User: The target is a DUF6841 domain-containing protein from Rhodospirillales, possibly just one domain of it.

Target sequence: MADEMTAEKAGAFFHTYSEAFAAYDLDRVMDHHDHPLTVVTAAGPQVFPEREQARAFLGAQMEAYRRLGMAWPVPAAAITVAYNHDLVRAEVRWILRSRDGEGIAGWTTIYLLRRAETGWKLAIVVSPEEPQALAALGTPGPASPAV

Starting binder sequence: GRRVRIFPLERPDGTSFFLAFEAPDDDEIEPVPTSREDDIIDLRVRRDGEWVEHRFDILALLRR

Predicted complex (target, then binder):
Amino acid sequence: MADEMTAEKAGAFFHTYSEAFAAYDLDRVMDHHDHPLTVVTAAGPQVFPEREQARAFLGAQMEAYRRLGMAWPVPAAAITVAYNHDLVRAEVRWILRSRDGEGIAGWTTIYLLRRAETGWKLAIVVSPEEPQALAALGTPGPASPAV
Amino acid sequence: GRRVRIFPLERPDGTSFFLAFEAPDDDEIEPVPTSREDDIIDLRVRRDGEWVEHRFDILALLRR
């Protein structure tokens, strides 16, 4: 029986993803990602063929959030489009909250989710706003290795 | 305490939306079955015995 990505399931996916970041649990964050993982920013695409390669990138991203003082991220609003049974695009507006509950950063990220054997996975992440937003706050995220 | 609650919206064309709304645990929150506008999620929130309506334009939130 096929496991379709409804709006409710998409919300649950990004909520559990947000909880992994709130816990600063890098292994749980990595579990939400496909391999290869492709991350696209204005600096170009970066491809992480294996989990261990993605670990360094995602860990650096997590450290930038820690320096910023993030206590939890909120996937505040999203649009999802199912292309077929196995492929879904999501655009998610993220708001990062401090321990006091104040919004300290926000951006929209675009995702391509693929249905894998163990569940839905993030195969492509497009971050049009996040690197610039983090740099402006004095907590730059991981640098692109493909320069 | 507070918590995040997810409110989905399915469209007939296969495009879907969700809103994650943060509120104190004691707040009662209900979706409002309202207009035929496909990208709007309306909630009503009960605090101190009084309902207050909130309107969320999902596409506007994404494009801020």

Advisor: Every structure and binding outcome here is predicted from a modeled interface, not measured.

User: What do the binder replacements Arg2Phe, Phe17Trp, Glu22Phe and Leu62Trp do together?

Advisor: They are predicted to diminish binding greatly. Phe2 gains target contacts, but Phe22 gives up a hydrogen bond to the target's Trp72 and a salt bridge to its Arg97. In the binder's helix, Trp62 loses several contacts, including a backbone hydrogen bond to target Thr108. These losses probably outweigh the added aromatic surface.

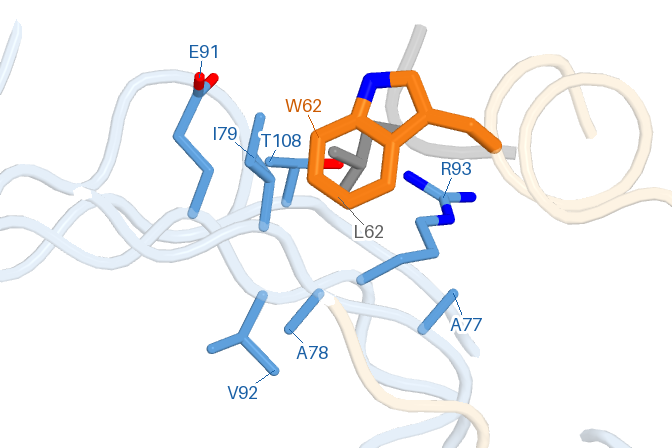
Leu62Trp near target Ile79, Glu91 and Thr108, with the old side chain gray, the new one orange and target residues blue. These views use one predicted model apiece and draw its polar contacts as dashes; a bond that most other predictions lack is treated as absent in the text.

User: What about Phe17Leu and Arg63Tyr in the starting binder?

Advisor: Predicted affinity increases, making this the best design so far. Leu17 rests against the target's Ile79, as phenylalanine did. Arg63 had no lasting partner, whereas Tyr63 lies against target Glu91 and hydrogen-bonds to it. That may explain the gain, though neither replacement is tested alone.

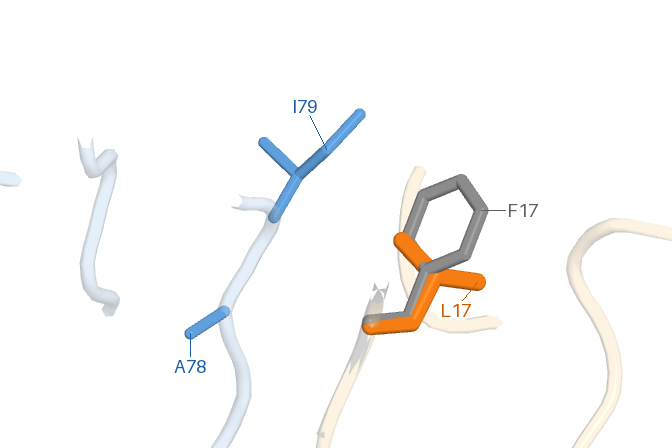
Phe17Leu beside target Ala78 and Ile79.

User: Building on that, what about Leu19Asn, Ala20Tyr and Leu59Glu?

Advisor: The variant ranks far worse, and the model cannot place it reliably. Binder Ala20 sat against the target's Pro75 and Ala76, bonding backbone to backbone with the latter. Tyrosine may crowd that strand pairing, while making two leucines polar could weaken the binder's fold.

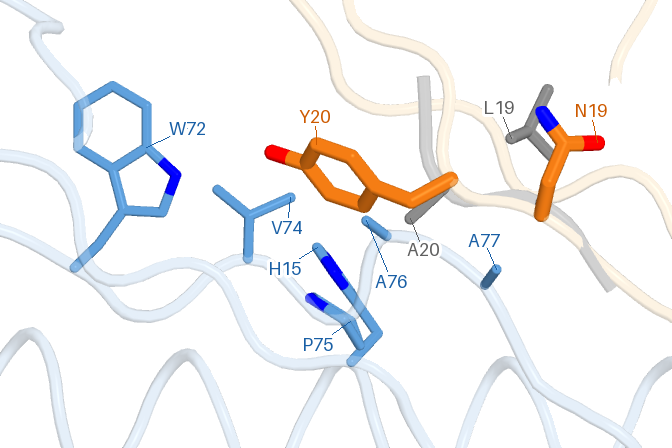
Ala20Tyr and Leu19Asn near target Pro75 and Ala76.

User: And Leu19Phe, Leu59Trp and Leu62Phe?

Advisor: These come out far behind in the prediction, with the binding arrangement uncertain. Binder leucines 19 and 59 only grazed the target, but Leu62 nestled among its Ala77, Ala78, Ile79 and Glu91. Three larger rings may not fit.

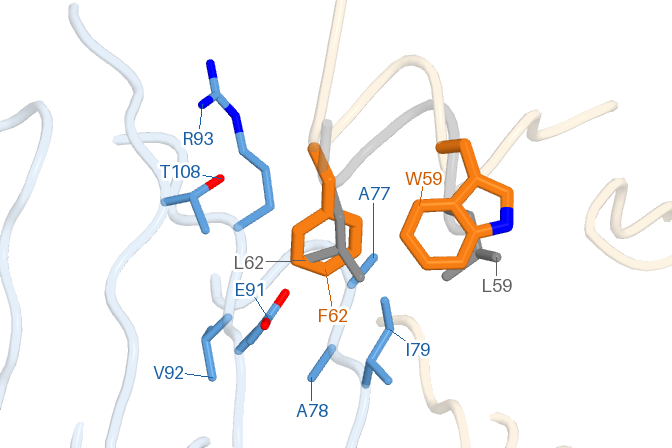
Leu62Phe and Leu59Trp near target Ile79 and Glu91.

User: How do Ser16Gly, Leu17Gly, Pro24Glu and Leu62Ile fare?

Advisor: They are predicted to boost binding, and all four join the best design so far. Binder Gly16 keeps its backbone pairing with the target's Thr80 and adds another hydrogen bond there, while binder Gly14 now pairs with target Ala82. Shedding side chains may let the strands settle closer. Ile62 touches fewer residues but still bonds to target Thr108, and Glu24 makes no stable contact.

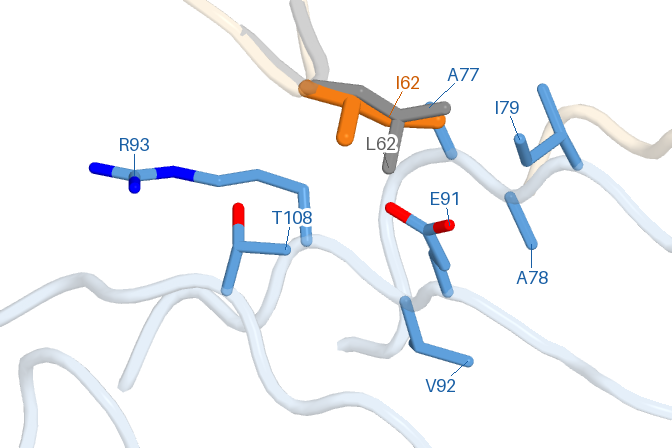
Leu62Ile beside target Ala77, Ala78, Ile79 and Thr108.

User: What happens with Gly16Met and Ile58Met?

Advisor: Predicted affinity decreases sharply. Met58 touches the target's Ala77, as isoleucine did. Met16 reaches target Thr6 and Ala7, but binder Glu10 loses its hydrogen bonds to the backbone of target Ala7 and Glu8. The longer side chain at 16 may displace it.

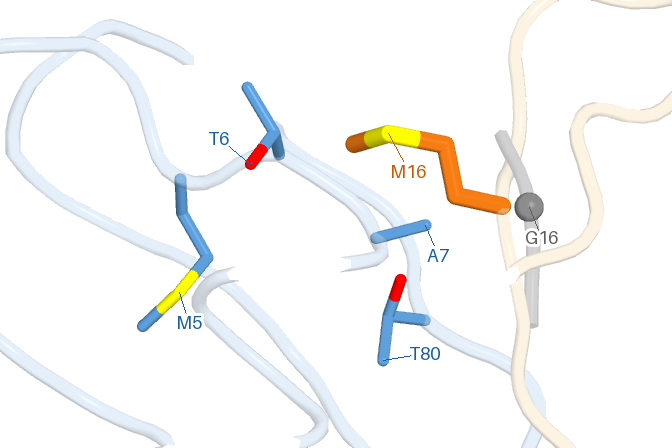
Gly16Met near target Thr6, Ala7 and Thr80.

User: What about a step combining Pro8Val, Ala20Phe, Glu22Ile and Arg64Glu?

Advisor: It ranks far worse, without a dependable model of the complex. Isoleucine cannot reproduce binder Glu22's salt bridge to target Arg97, and position 20 again receives a bulky ring. Either could outweigh any benefit of removing binder Arg64's positive charge near target Arg93.

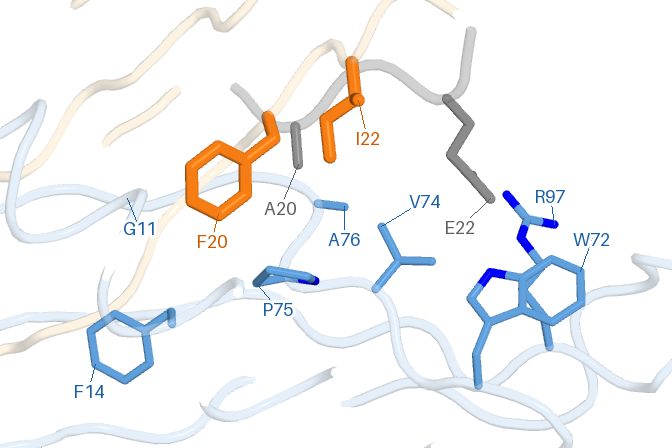
Ala20Phe and Glu22Ile, overlaid on the earlier pose, near target Pro75, Ala76 and Arg97.

User: And Ile6Ala, Pro8Lys and Tyr63Gln?

Advisor: The set is predicted to be very harmful. Lys8 gains a salt bridge to the target's Glu8, but Ala6 no longer reaches target Gly11 and His15, and Gln63 loses the hydrogen bond to target Glu91. The new charge pair apparently cannot compensate.

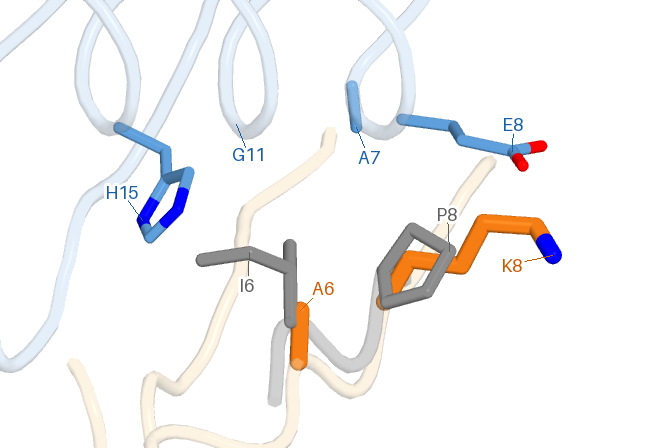
Pro8Lys and Ile6Ala near target Glu8, Gly11 and His15.

User: What do Ile6Val, Phe18Asp and Glu22Val do?

Advisor: Predicted affinity decreases steeply, and the binder's placement becomes unclear. Its Phe18 bridged Ala10, Gly11 and Phe14 on the target's helix and Pro75 and Ala78 on the target's strand. Charged aspartate should suit that nonpolar patch poorly, though the other replacements also remove bulk or charge.

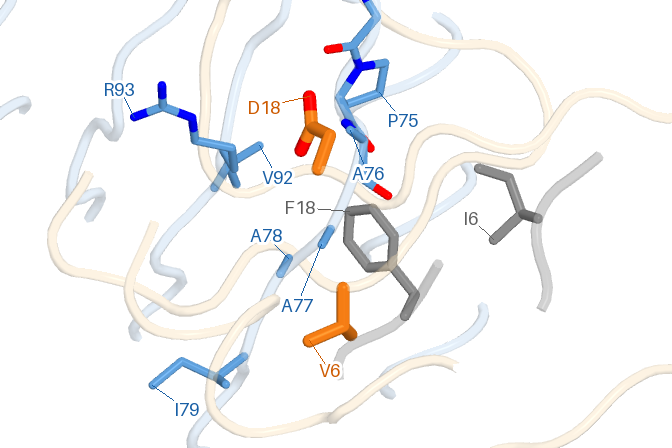
Phe18Asp and Ile6Val, overlaid on the earlier pose, with target Pro75 and Ala78.

User: How about Ile6Val with Glu10Gln and Glu22Pro?

Advisor: This variant ranks worse. Val6 loses touch with the target's His15, and Pro22 contacts target Arg97 without a salt bridge. Gln10 avoids the like charge of target Glu8 but loses the hydrogen bond to its backbone. Any of these losses could contribute.

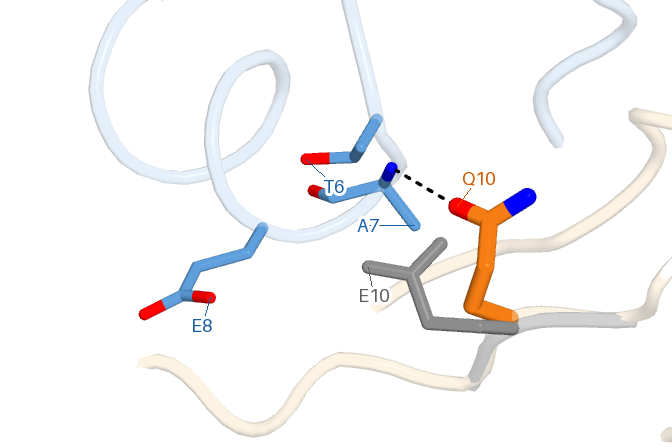
Glu10Gln beside target Thr6, Ala7 and Glu8.

User: And Glu10Asp, Leu61Ile and Ile62Val?

Advisor: They are predicted to be harmless, ranking about level, and are not carried forward. Asp10 still hydrogen-bonds to the target's Ala7 backbone. Ile61 and Val62 keep their predecessors' contacts and add target Arg93 and Glu91, respectively. Such similar side chains seem to preserve the fit.

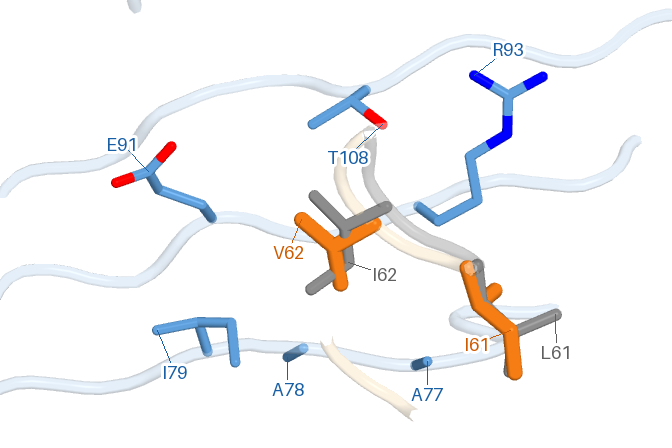
Ile62Val and Leu61Ile near target Ala77, Glu91 and Arg93.

User: What about Gly16Phe, Glu22Ser, Leu61Phe and Arg64Met?

Advisor: They come out far behind in the prediction, with no trustworthy docking. Phe16 puts a ring where glycine lay close to the target's Thr80, Phe61 adds bulk by target Ala77, and Ser22 cannot form a salt bridge. Their effects cannot be separated.

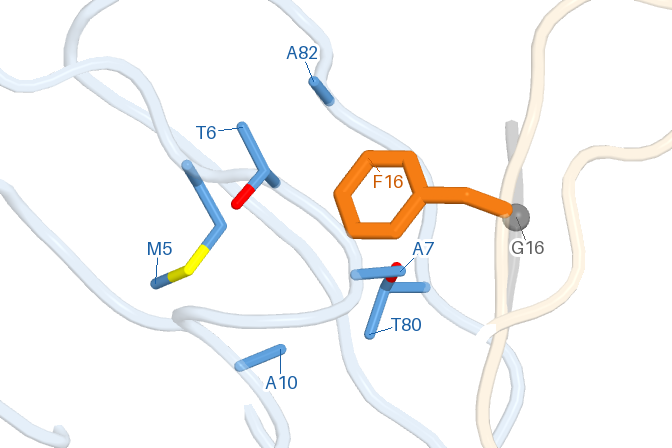
Gly16Phe near target Thr6, Ala7 and Thr80.

User: How does a step with Ser35Asp, Ile58Leu and Ile62Val turn out?

Advisor: It is predicted to be helpful and becomes the best design so far. Val62 adds contact with the target's Glu91, and binder Asp39 and Leu59 now meet target Ile79. Leu58 only brushes the target, and Asp35 has no regular partner. Val62 also appeared in the level-ranking step, so these contacts do not clearly explain the gain.

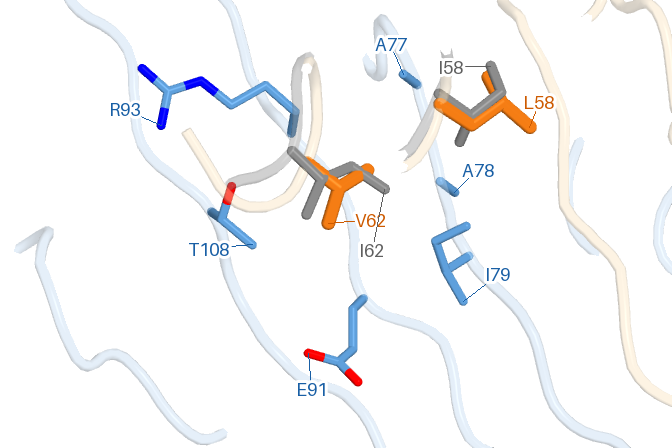
Ile62Val and Ile58Leu near target Ala77, Ile79 and Glu91.

User: From there, what do Ile6Val and Glu10Arg do?

Advisor: The pair is predicted to diminish binding. Val6 keeps its contact with the target's Gly11. Arg10 forms a salt bridge with target Glu4 but abandons the backbone of target Ala7 and Glu8. Those hydrogen bonds may matter more, although the smaller valine could share responsibility.

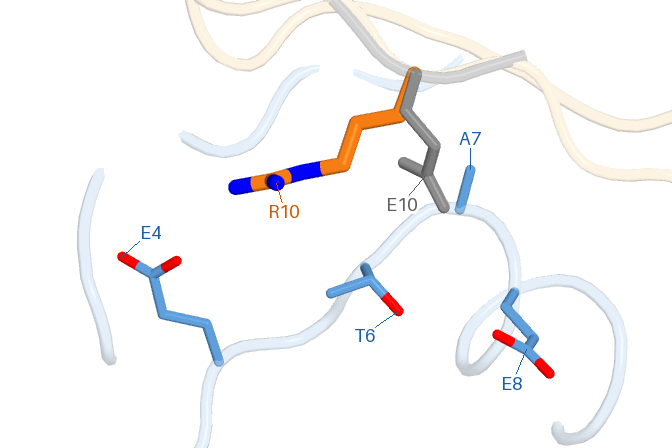
Glu10Arg near target Glu4, Ala7 and Glu8.

User: And Thr15Ser with Gly16Leu?

Advisor: Predicted affinity decreases greatly. Ser15 gains contact with the target's Val81. Leu16 presses against target Thr6 and Ala7 and loses the extra hydrogen bond to target Thr80, while binder Glu10 lets go of target Ala7. This echoes methionine, suggesting little room at position 16.

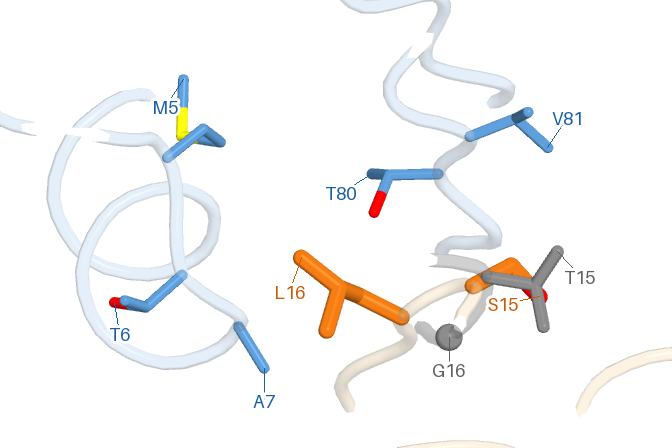
Gly16Leu and Thr15Ser near target Ala7, Thr80 and Val81.

User: What about Arg2Ile, Leu9Ser, Glu10Asp and Tyr63Met?

Advisor: The combination ranks far worse, and its position on the target is unresolved. Binder Arg2 had been touching target Trp72, and methionine lacks Tyr63's hydroxyl for bonding to target Glu91. Ser9 might also loosen the binder's fold. Asp10 was tolerated earlier, making it a weaker suspect.

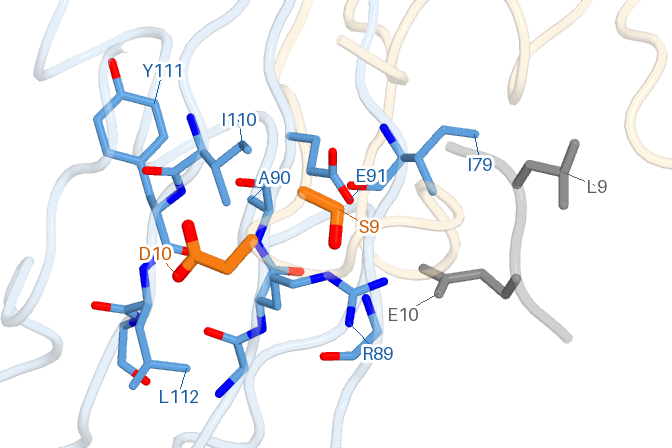
Glu10Asp and Leu9Ser, overlaid on the earlier pose, with target Ile79, Val81 and Glu91.

User: Which design is best overall, and what does this target want?

Advisor: The best carries Ser16Gly, Phe17Gly, Pro24Glu, Ser35Asp, Ile58Leu, Leu62Val and Arg63Tyr, and is predicted to bind far better than the start, with a confidently modeled interface.

Final binder sequence: GRRVRIFPLERPDGTGGFLAFEAEDDDEIEPVPTDREDDIIDLRVRRDGEWVEHRFDLLALVYR

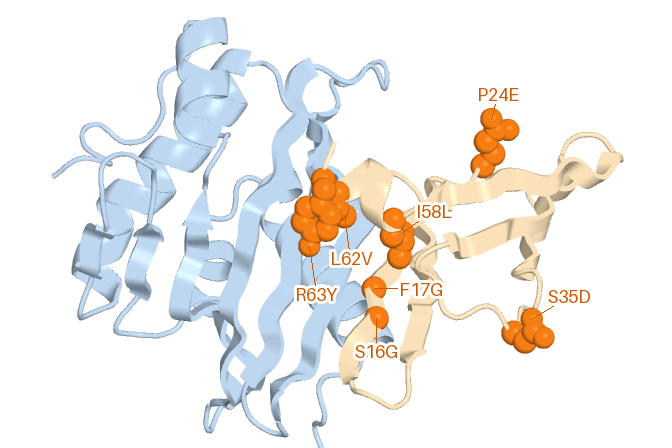
The final complex, with the target pale blue, the binder pale orange and side chains that differ from the start as orange spheres.

The predictions favor a binder strand whose positions 14, 16, 18 and 20 pair with the backbone of target Ala82, Thr80, Ala78 and Ala76. They favor small residues at 16, 17 and 20, with Phe18 and Ile6 covering the nonpolar patch around target Gly11. On either side, an acidic residue at binder position 10 accepts hydrogen bonding from the target's Ala7 backbone, and binder Glu22 pairs with target Arg97. Further along the binder, a compact aliphatic residue at 62 suits target Ala77 to Ile79, and Tyr63 suits target Glu91.

Because replacements always came in groups, single-position preferences remain inferences. Still, the predictions disfavor bulk at binder positions 16, 20 and 62, charge at 18, losing Glu22, and trading established hydrogen bonds or packing for a new salt bridge.